Scientist: The target is an acyl-CoA thioesterase from Actinomycetota, or possibly one domain of it, with this sequence: MFVHRERVRFRDLDPMGHVNNAVFLTYIESARVEFLRHLGAAPTLDDMGIIVARAEIDFRAPVRLGDEVEVSVSASRFGDKSFDLEHELRVDGKVVAEAKTVLVSYDYSKREPVPIPDEWREKLAA

The starting design is an 80-residue minibinder: SKEAIELGKQIKIFMHQYPEDFPDGADIIVQIAGMFLADAESDEDRKERIEIVKDIAEIFKAHGLDEFYNQALKLIKENQ

The predicted pose of the binder on its target:
């Protein structure tokens, strides 16, 4: 299981002193980028990439200044042009959020979804 | 509340520990300080919270963030 770590920054906080709910998507994005780089499946410029088609997040507990957020990443489903990543966000071993993201393989030059490259599919399935 | 006081103390500590980070969040720190002061439950609680916000203001000033220093001073005056 791949895990990415985030330190809470002042700019992440809402006026109540907790991490703004929208910022959890930023932590998930950072984790996704590092996961894909770890696998050697990072998007190339201009021709092929991914688009986030859906994000589902359950917020379980607030995150505060001084917390370190561990974001797990695992692939859970593969379609022809899309795949799902699942995430647990933890502080001190406790789940603070759970998420699923649906990603679409996308050709930016043609502006359309495309089949997941075989190289990516093999690396994500491993 | 006890949790609110601990947040105020942590803000000061983290401003000192991460001087490169807090300027980008200075507006958020001022907003937190405003709610922190407004949420005081007694005169004694308010006095304690004012001392914390004074410390935060001095950190802003020491880093050349005069706008946020002045905003923190205004919050203190409004809650005395």
């Amino acid at each position: 299981m791949f895990v990415h770590r985030e330190r809470v920054r002042f700019r992440d906080l809402d006026p109540m002193g907790h991490v703004n709910n929208a910022v959890f998507l930023t932590y998930i994005e950072s984790a996704r980028v590092e996961f894909l780089r770890h696998l050697g499946a990072a998007p190339t410029l201009d021709d092929m990439g991914i688009i986030v088609a859906r994000a589902e997040i359950d917020f379980r507990a607030p995150v505060r200044l001084g917390d370190e957020v561990e974001v797990s990443v695992s692939a859970s489903r593969f379609g022809d042009k899309s795949f799902d990543l699942e995430h647990e966000l933890r502080v001190d071993g406790k789940v603070v959020a759970e998420a699923k993201t649906v990603l679409v393989s996308y050709d930016y030059s043609k502006r359309e979804p495309v089949p997941i490259p075989d190289e990516w599919r093999e690396k994500l399935a491993a | 509340s006890k949790e609110a006081i601990e947040l105020g103390k942590q803000i000061k500590i983290f401003m000192h520990q991460y001087p490169e980070d807090f300027p980008d969040g200075a507006d958020i720190i001022v907003q937190i300080a405003g709610m922190f002061l407004a949420d005081a439950e007694s005169d004694e609680d308010r006095k304690e919270r004012i001392e914390i916000v004074k410390d935060i203001a001095e950190i802003f000033k020491a880093h050349g963030l005069d706008e946020f220093y002045n905003q923190a001073l205004k919050l203190i005056k409004e809650n005395q």

Where does it sit on the target?

Colleague: Over target Phe10 and Arg11 in a helix, Arg7 on a strand, and loops carrying Arg9, Leu13 through Gly17, Leu65 and Gly66. All structures and outcomes here are computed, and nothing is measured experimentally.

Scientist: The first round changes binder Tyr18 to Trp and Gln31 to Val. Tyr18, in a loop, rests against target Arg7, and Gln31, in helix 2, against target Pro15. What happens?

Colleague: Predicted binding is essentially unchanged, so the starting design remains the current lead. Both new side chains keep the same partners, which may explain the tolerance. Binder Asp21 adds a hydrogen bond to the backbone of target Phe10, with no evident net benefit.

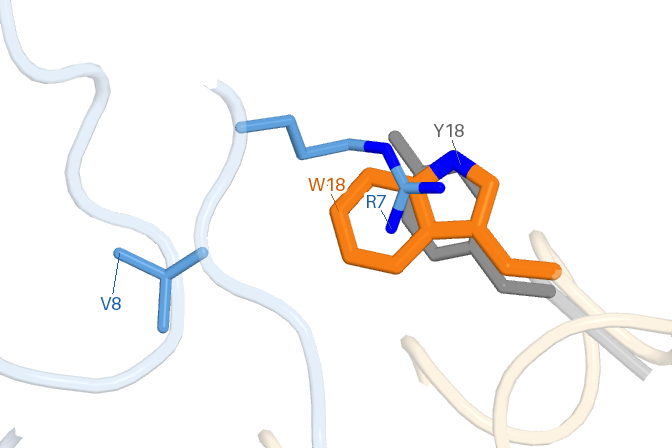
Binder Tyr18 to Trp near target Arg7 and Val8, with the old side chain gray, the new one orange and target residues blue. These views use one predicted model apiece and draw its polar contacts as dashes; the text follows the consensus of the predictions, so the two can differ.

Scientist: What about Met35 to Asn in the binder's helix 2? The methionine lies against target Pro15 and Met16.

Colleague: That variant is predicted to bind better and becomes the current lead. Asn35 trades those packing contacts for a hydrogen bond to the backbone of target Pro15. A shorter, neutral side chain may fit this loop more comfortably, with the hydrogen bond a possible extra.

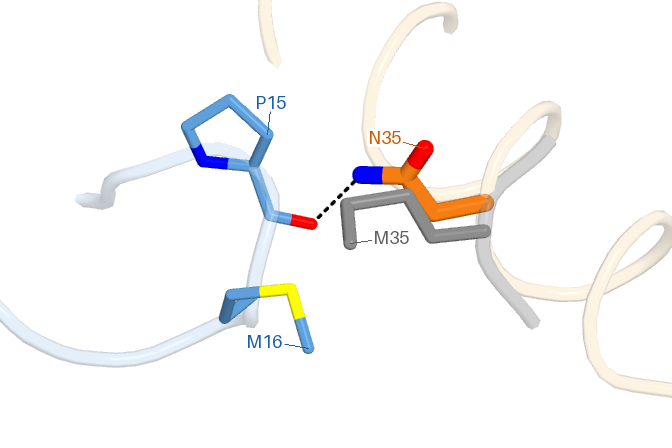
Binder Met35 to Asn beside target Pro15 and Met16.

Scientist: Binder Phe14, in helix 1, touches target Phe10, Leu65 and Gly66. How does Phe14 to Tyr fare?

Colleague: It is about level by the score and is not kept. Tyrosine meets the same target residues, so the ring apparently does the same job and the hydroxyl adds little.

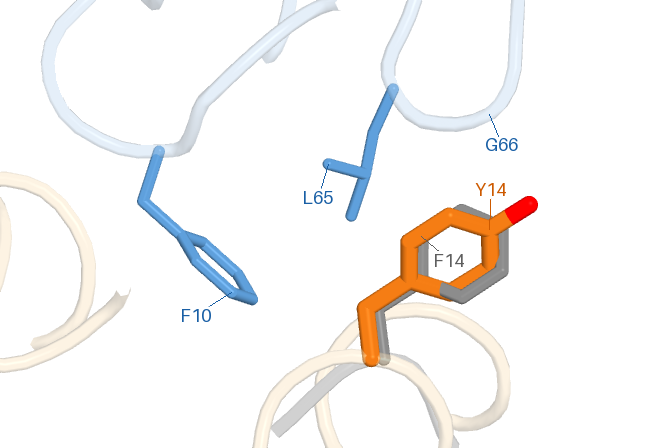
Binder Phe14 to Tyr with target Phe10, Leu65 and Gly66.

Scientist: Next, that same Phe14 goes to Glu, together with Asp39 to Asn in helix 2. Asp39 has no consistent contact with the target.

Colleague: Predicted binding is improved, and both substitutions are carried forward. Glu14 forms a salt bridge with target Arg7 while still lying against target Phe10 and Leu65. Asn39 grazes target Met16, and binder Gln10 now meets target Leu65 and Gly66. Glutamate offers both a charged tip and a nonpolar stem, which plausibly suits this mixed surface, but neither substitution can be credited alone.

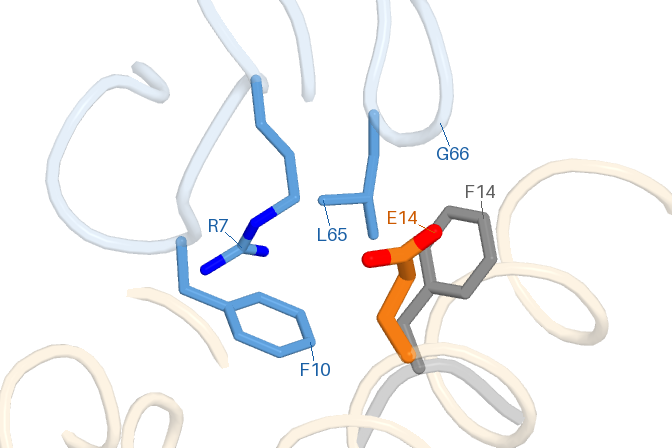
Binder Phe14 to Glu among target Arg7, Phe10, Leu65 and Gly66.

Scientist: And binder Ile11 to Leu with Tyr18 to Asn? Ile11, in helix 1, contacts target Phe10 and Leu65, while Tyr18 leans on target Arg7.

Colleague: The modelled interaction gets weaker, so the current lead stays. Leu11 keeps target Phe10 but loses Leu65, and Asn18 only brushes target Arg7 and Phe10. Binder Gln10 loses target Leu65 and Gly66, though binder Asp21 gains target Phe10. Thinner packing is a likely cause, from either substitution or both.

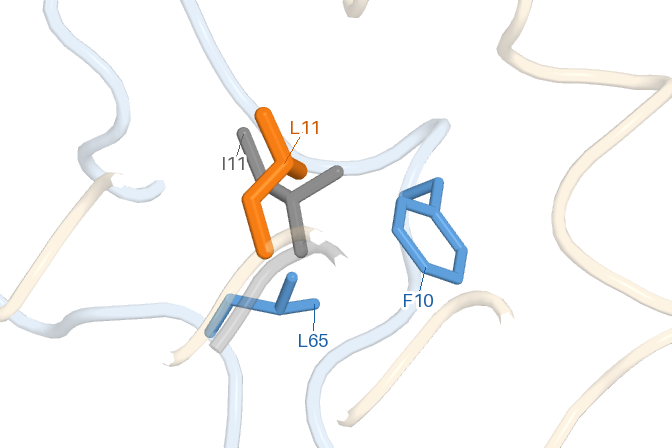
Binder Ile11 to Leu next to target Phe10 and Leu65.

Scientist: Binder Lys2, in helix 1, has no lasting partner on the target. What does Lys2 to Asp do?

Colleague: Predicted binding is much the same, and the substitution is left behind. Aspartate finds no steady partner either, so the charge reversal is probably too far from the interface to matter.

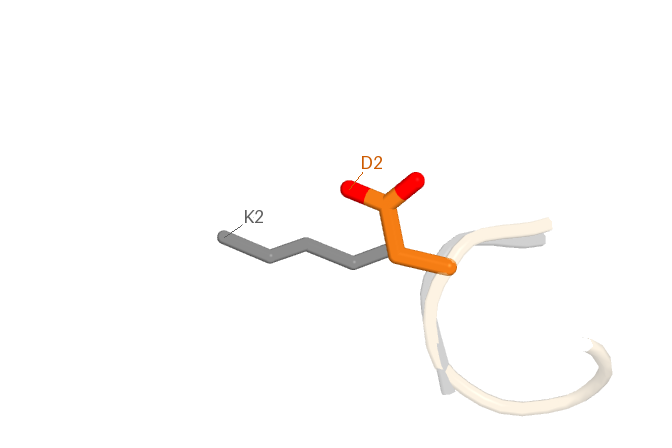
Binder Lys2 to Asp, with no target residue near enough to draw.

Scientist: Take binder Gln31 to Ala, where the glutamine sits against target Pro15.

Colleague: The variant is predicted to bind about equally well, so Gln31 stays. Alanine still reaches target Pro15, while binder Asp21 picks up target Arg9 and binder Ile28 picks up target Arg11. The glutamine's amide seems dispensable.

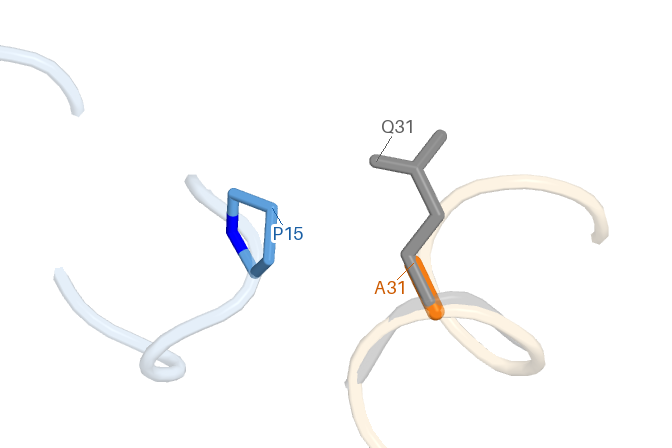
Binder Gln31 to Ala beside target Pro15.

Scientist: This round pairs binder Leu7 to Phe with Asn35 to Asp. Leu7, in helix 1, skims target Met16 and Gly17, and Asn35 hydrogen-bonds to the backbone of target Pro15.

Colleague: The pair is far inferior by the score and is dropped. No reliable bound arrangement emerges, so there are no new contacts to interpret. The phenyl ring might crowd the target loop, and charged aspartate cannot donate a hydrogen bond as asparagine can. Either could be responsible.

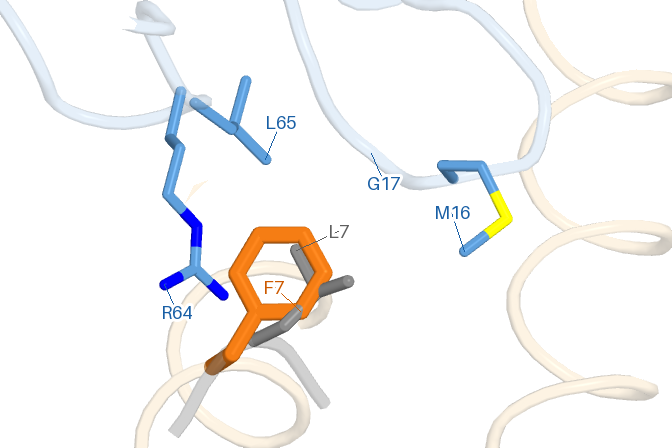
Binder Leu7 to Phe with target Met16, Gly17, Arg64 and Leu65.

Scientist: What of binder Gln31 to Ile with Asn35 to Val? Both old residues engage target Pro15, by packing and by the backbone hydrogen bond respectively.

Colleague: The modelled interaction holds about steady, and neither is adopted. Ile31 rests on target Pro15, while Val35 lightly touches target Pro15 and Met16. Binder Leu7 gains target Gly17, binder Ile32 loses it, and binder Ile28 loses target Leu13. The hydrogen bond therefore looks nonessential, although Ile31 could be compensating for its loss.

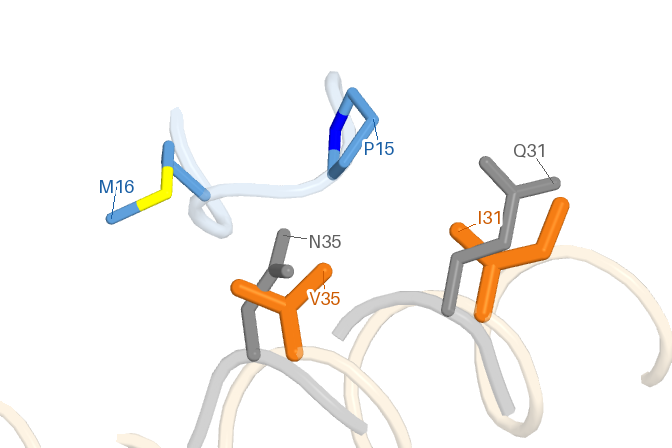
Binder Asn35 to Val and Gln31 to Ile near target Pro15 and Met16.

Scientist: Binder Ile32, in helix 2, nestles against target Leu13, Pro15 and Gly17. How about Ile32 to Leu?

Colleague: Predicted binding is roughly unchanged, and the current lead keeps isoleucine. Leu32 retains only target Pro15, and binder Ile28 loses target Leu13. The contacts don't explain why those losses cost so little.

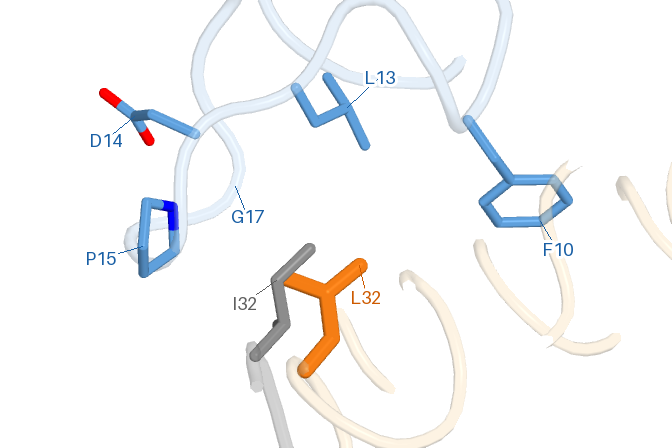
Binder Ile32 to Leu among target Phe10, Leu13, Asp14, Pro15 and Gly17.

Scientist: Binder Phe22, also in helix 2, lies against target Phe10. What follows from Phe22 to Lys?

Colleague: It is predicted to bind far worse and is discarded. The binder can no longer be placed on the target with confidence. A reasonable inference is that a charge is costly in this nonpolar spot, whether for the interface or for the binder's own fold.

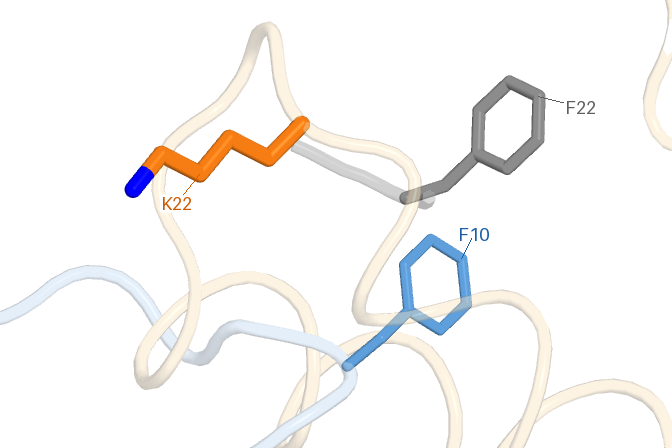
Binder Phe22 to Lys, laid onto the earlier design's pose, beside target Phe10.

Scientist: And Phe22 to Ile, replacing the same ring against target Phe10?

Colleague: That is superior by the score and becomes the current lead. Ile22 itself only grazes target Phe10, but binder Asp21 and Ile28 now reach that ring, and binder Leu7 settles on target Gly17. Meanwhile binder Ile11 loses target Phe10, and salt bridges disappear between binder Glu14 and target Arg7 and between binder Asp21 and target Arg9. Perhaps a smaller side chain that is still nonpolar lets its neighbours close around the ring, though such mixed changes leave the cause uncertain.

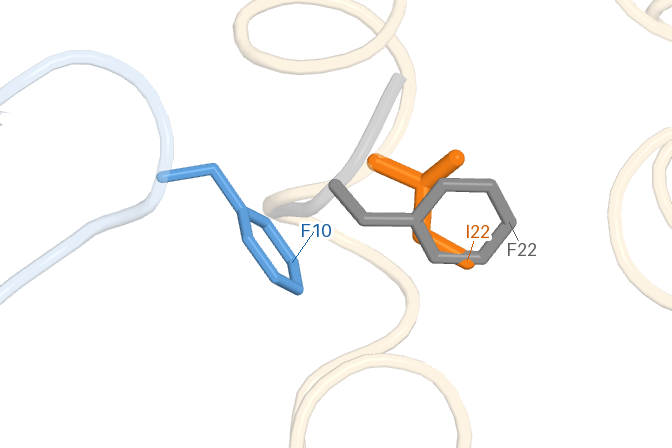
Binder Phe22 to Ile beside target Phe10.

Scientist: Back in the binder's loop, Tyr18 rests on target Arg7. What about Tyr18 to Asp?

Colleague: Predicted binding is greatly reduced, so tyrosine stays. Asp18 hardly reaches target Arg7. Binder Glu14 regains its salt bridge to that arginine, but binder Asp21 loses its own and gains a hydrogen bond to the backbone of target Phe10. The arginine seems to favor a broad aromatic face at this position, and another carboxylate near the binder's existing acids may disturb their pairing.

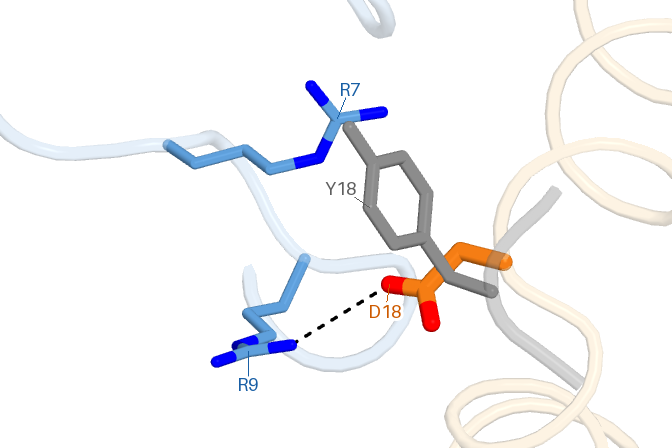
Binder Tyr18 to Asp near target Arg7 and Arg9.

Scientist: Now binder Met15 to Val with Asp21 to Tyr. Met15 in helix 1 and Asp21 in helix 2 both touch target Phe10, and Asp21 has the salt bridge to target Arg7.

Colleague: The modelled interaction gets much weaker, and the pair is set aside. The predicted placement is too uncertain to give contacts. Valine has less reach than methionine, and tyrosine lacks the charge for a salt bridge, but their effects can't be separated.

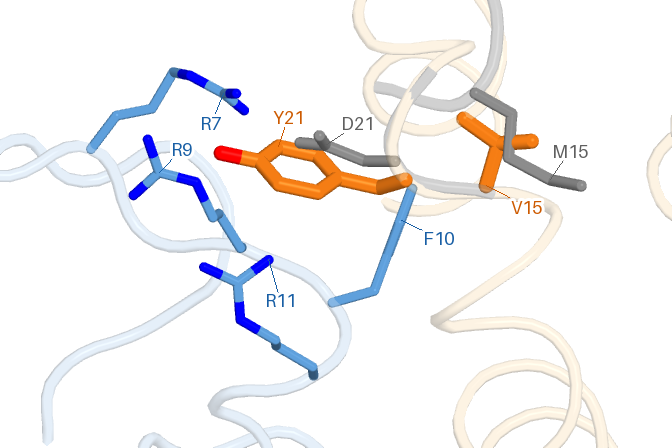
Binder Asp21 to Tyr and Met15 to Val, laid onto the earlier design's pose, with target Arg7, Arg9, Phe10 and Arg11.

Scientist: What about binder Asp21 to Arg alone, starting from those same contacts with target Arg7 and Phe10?

Colleague: It is predicted to bind worse, so aspartate stays. Arg21 hydrogen-bonds to the backbones of target Arg7 and Val8 and lies along target Arg9 and Phe10, while binder Glu14 pairs with target Arg7. Those gains apparently don't make up for losing the Asp21 salt bridge and putting a positive charge among the target's arginines.

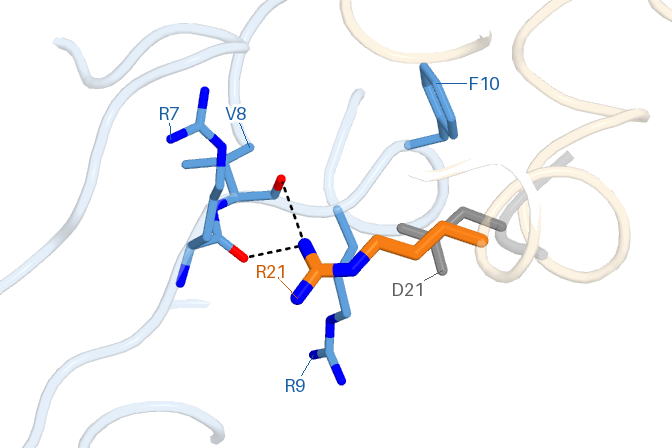
Binder Asp21 to Arg alongside target Arg7, Val8, Arg9 and Phe10.

Scientist: Another round combines binder Tyr18 to Asp with Ile29 to Ser. Tyr18 contacts target Arg7, and Ile29, in helix 2, contacts target Phe10.

Colleague: Predicted binding is sharply reduced, and neither is kept. There is no trustworthy pose to inspect. Serine would remove nonpolar surface beside target Phe10, but Tyr18 to Asp is already very damaging alone, so the cost of Ser29 is unknown.

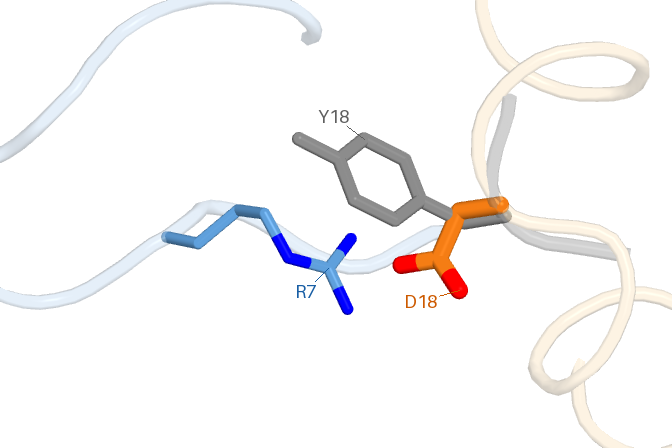
Binder Tyr18 to Asp, laid onto the earlier design's pose, near target Arg7.

Scientist: Which design ranks highest overall?

Colleague: The one carrying Phe14 to Glu, Phe22 to Ile, Met35 to Asn and Asp39 to Asn. It is predicted to bind far better than the start, and its interface is modelled with confidence. Its sequence is: SKEAIELGKQIKIEMHQYPEDIPDGADIIVQIAGNFLANAESDEDRKERIEIVKDIAEIFKAHGLDEFYNQALKLIKENQ

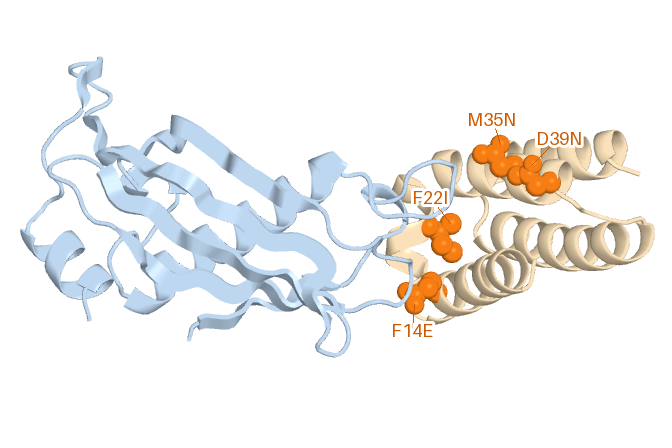
The whole final complex, with the target pale blue, the binder pale orange and side chains that differ from the start as orange spheres.

Scientist: So what does this target want from a binder?

Colleague: The predictions favor a largely nonpolar surround for target Phe10, supplied by binder Met15, Ile28 and Ile29, with Glu14 and Asp21 also against the ring. Nearby, at binder position 22, they prefer isoleucine to phenylalanine. At target Arg7 they favor an aromatic residue at binder position 18 and a salt bridge from Asp21. Glu14 is favored together with Asn39, though its own salt bridge is absent from the final model.

Binder Gln10, Ile11 and Glu14 cover target Leu65, while binder Leu7, Ile28 and Ile32 line the target loop from Leu13 to Gly17. Beside target Pro15, the predictions favor a compact, neutral residue such as asparagine at binder position 35, and position 31 is permissive. They argue against a positive charge at binder position 21 or 22 and against a short polar residue, especially aspartate, at 18. Binder Phe7 with Asp35, and Val15 with Tyr21, are also strongly disfavored, though the evidence covers them only as pairs.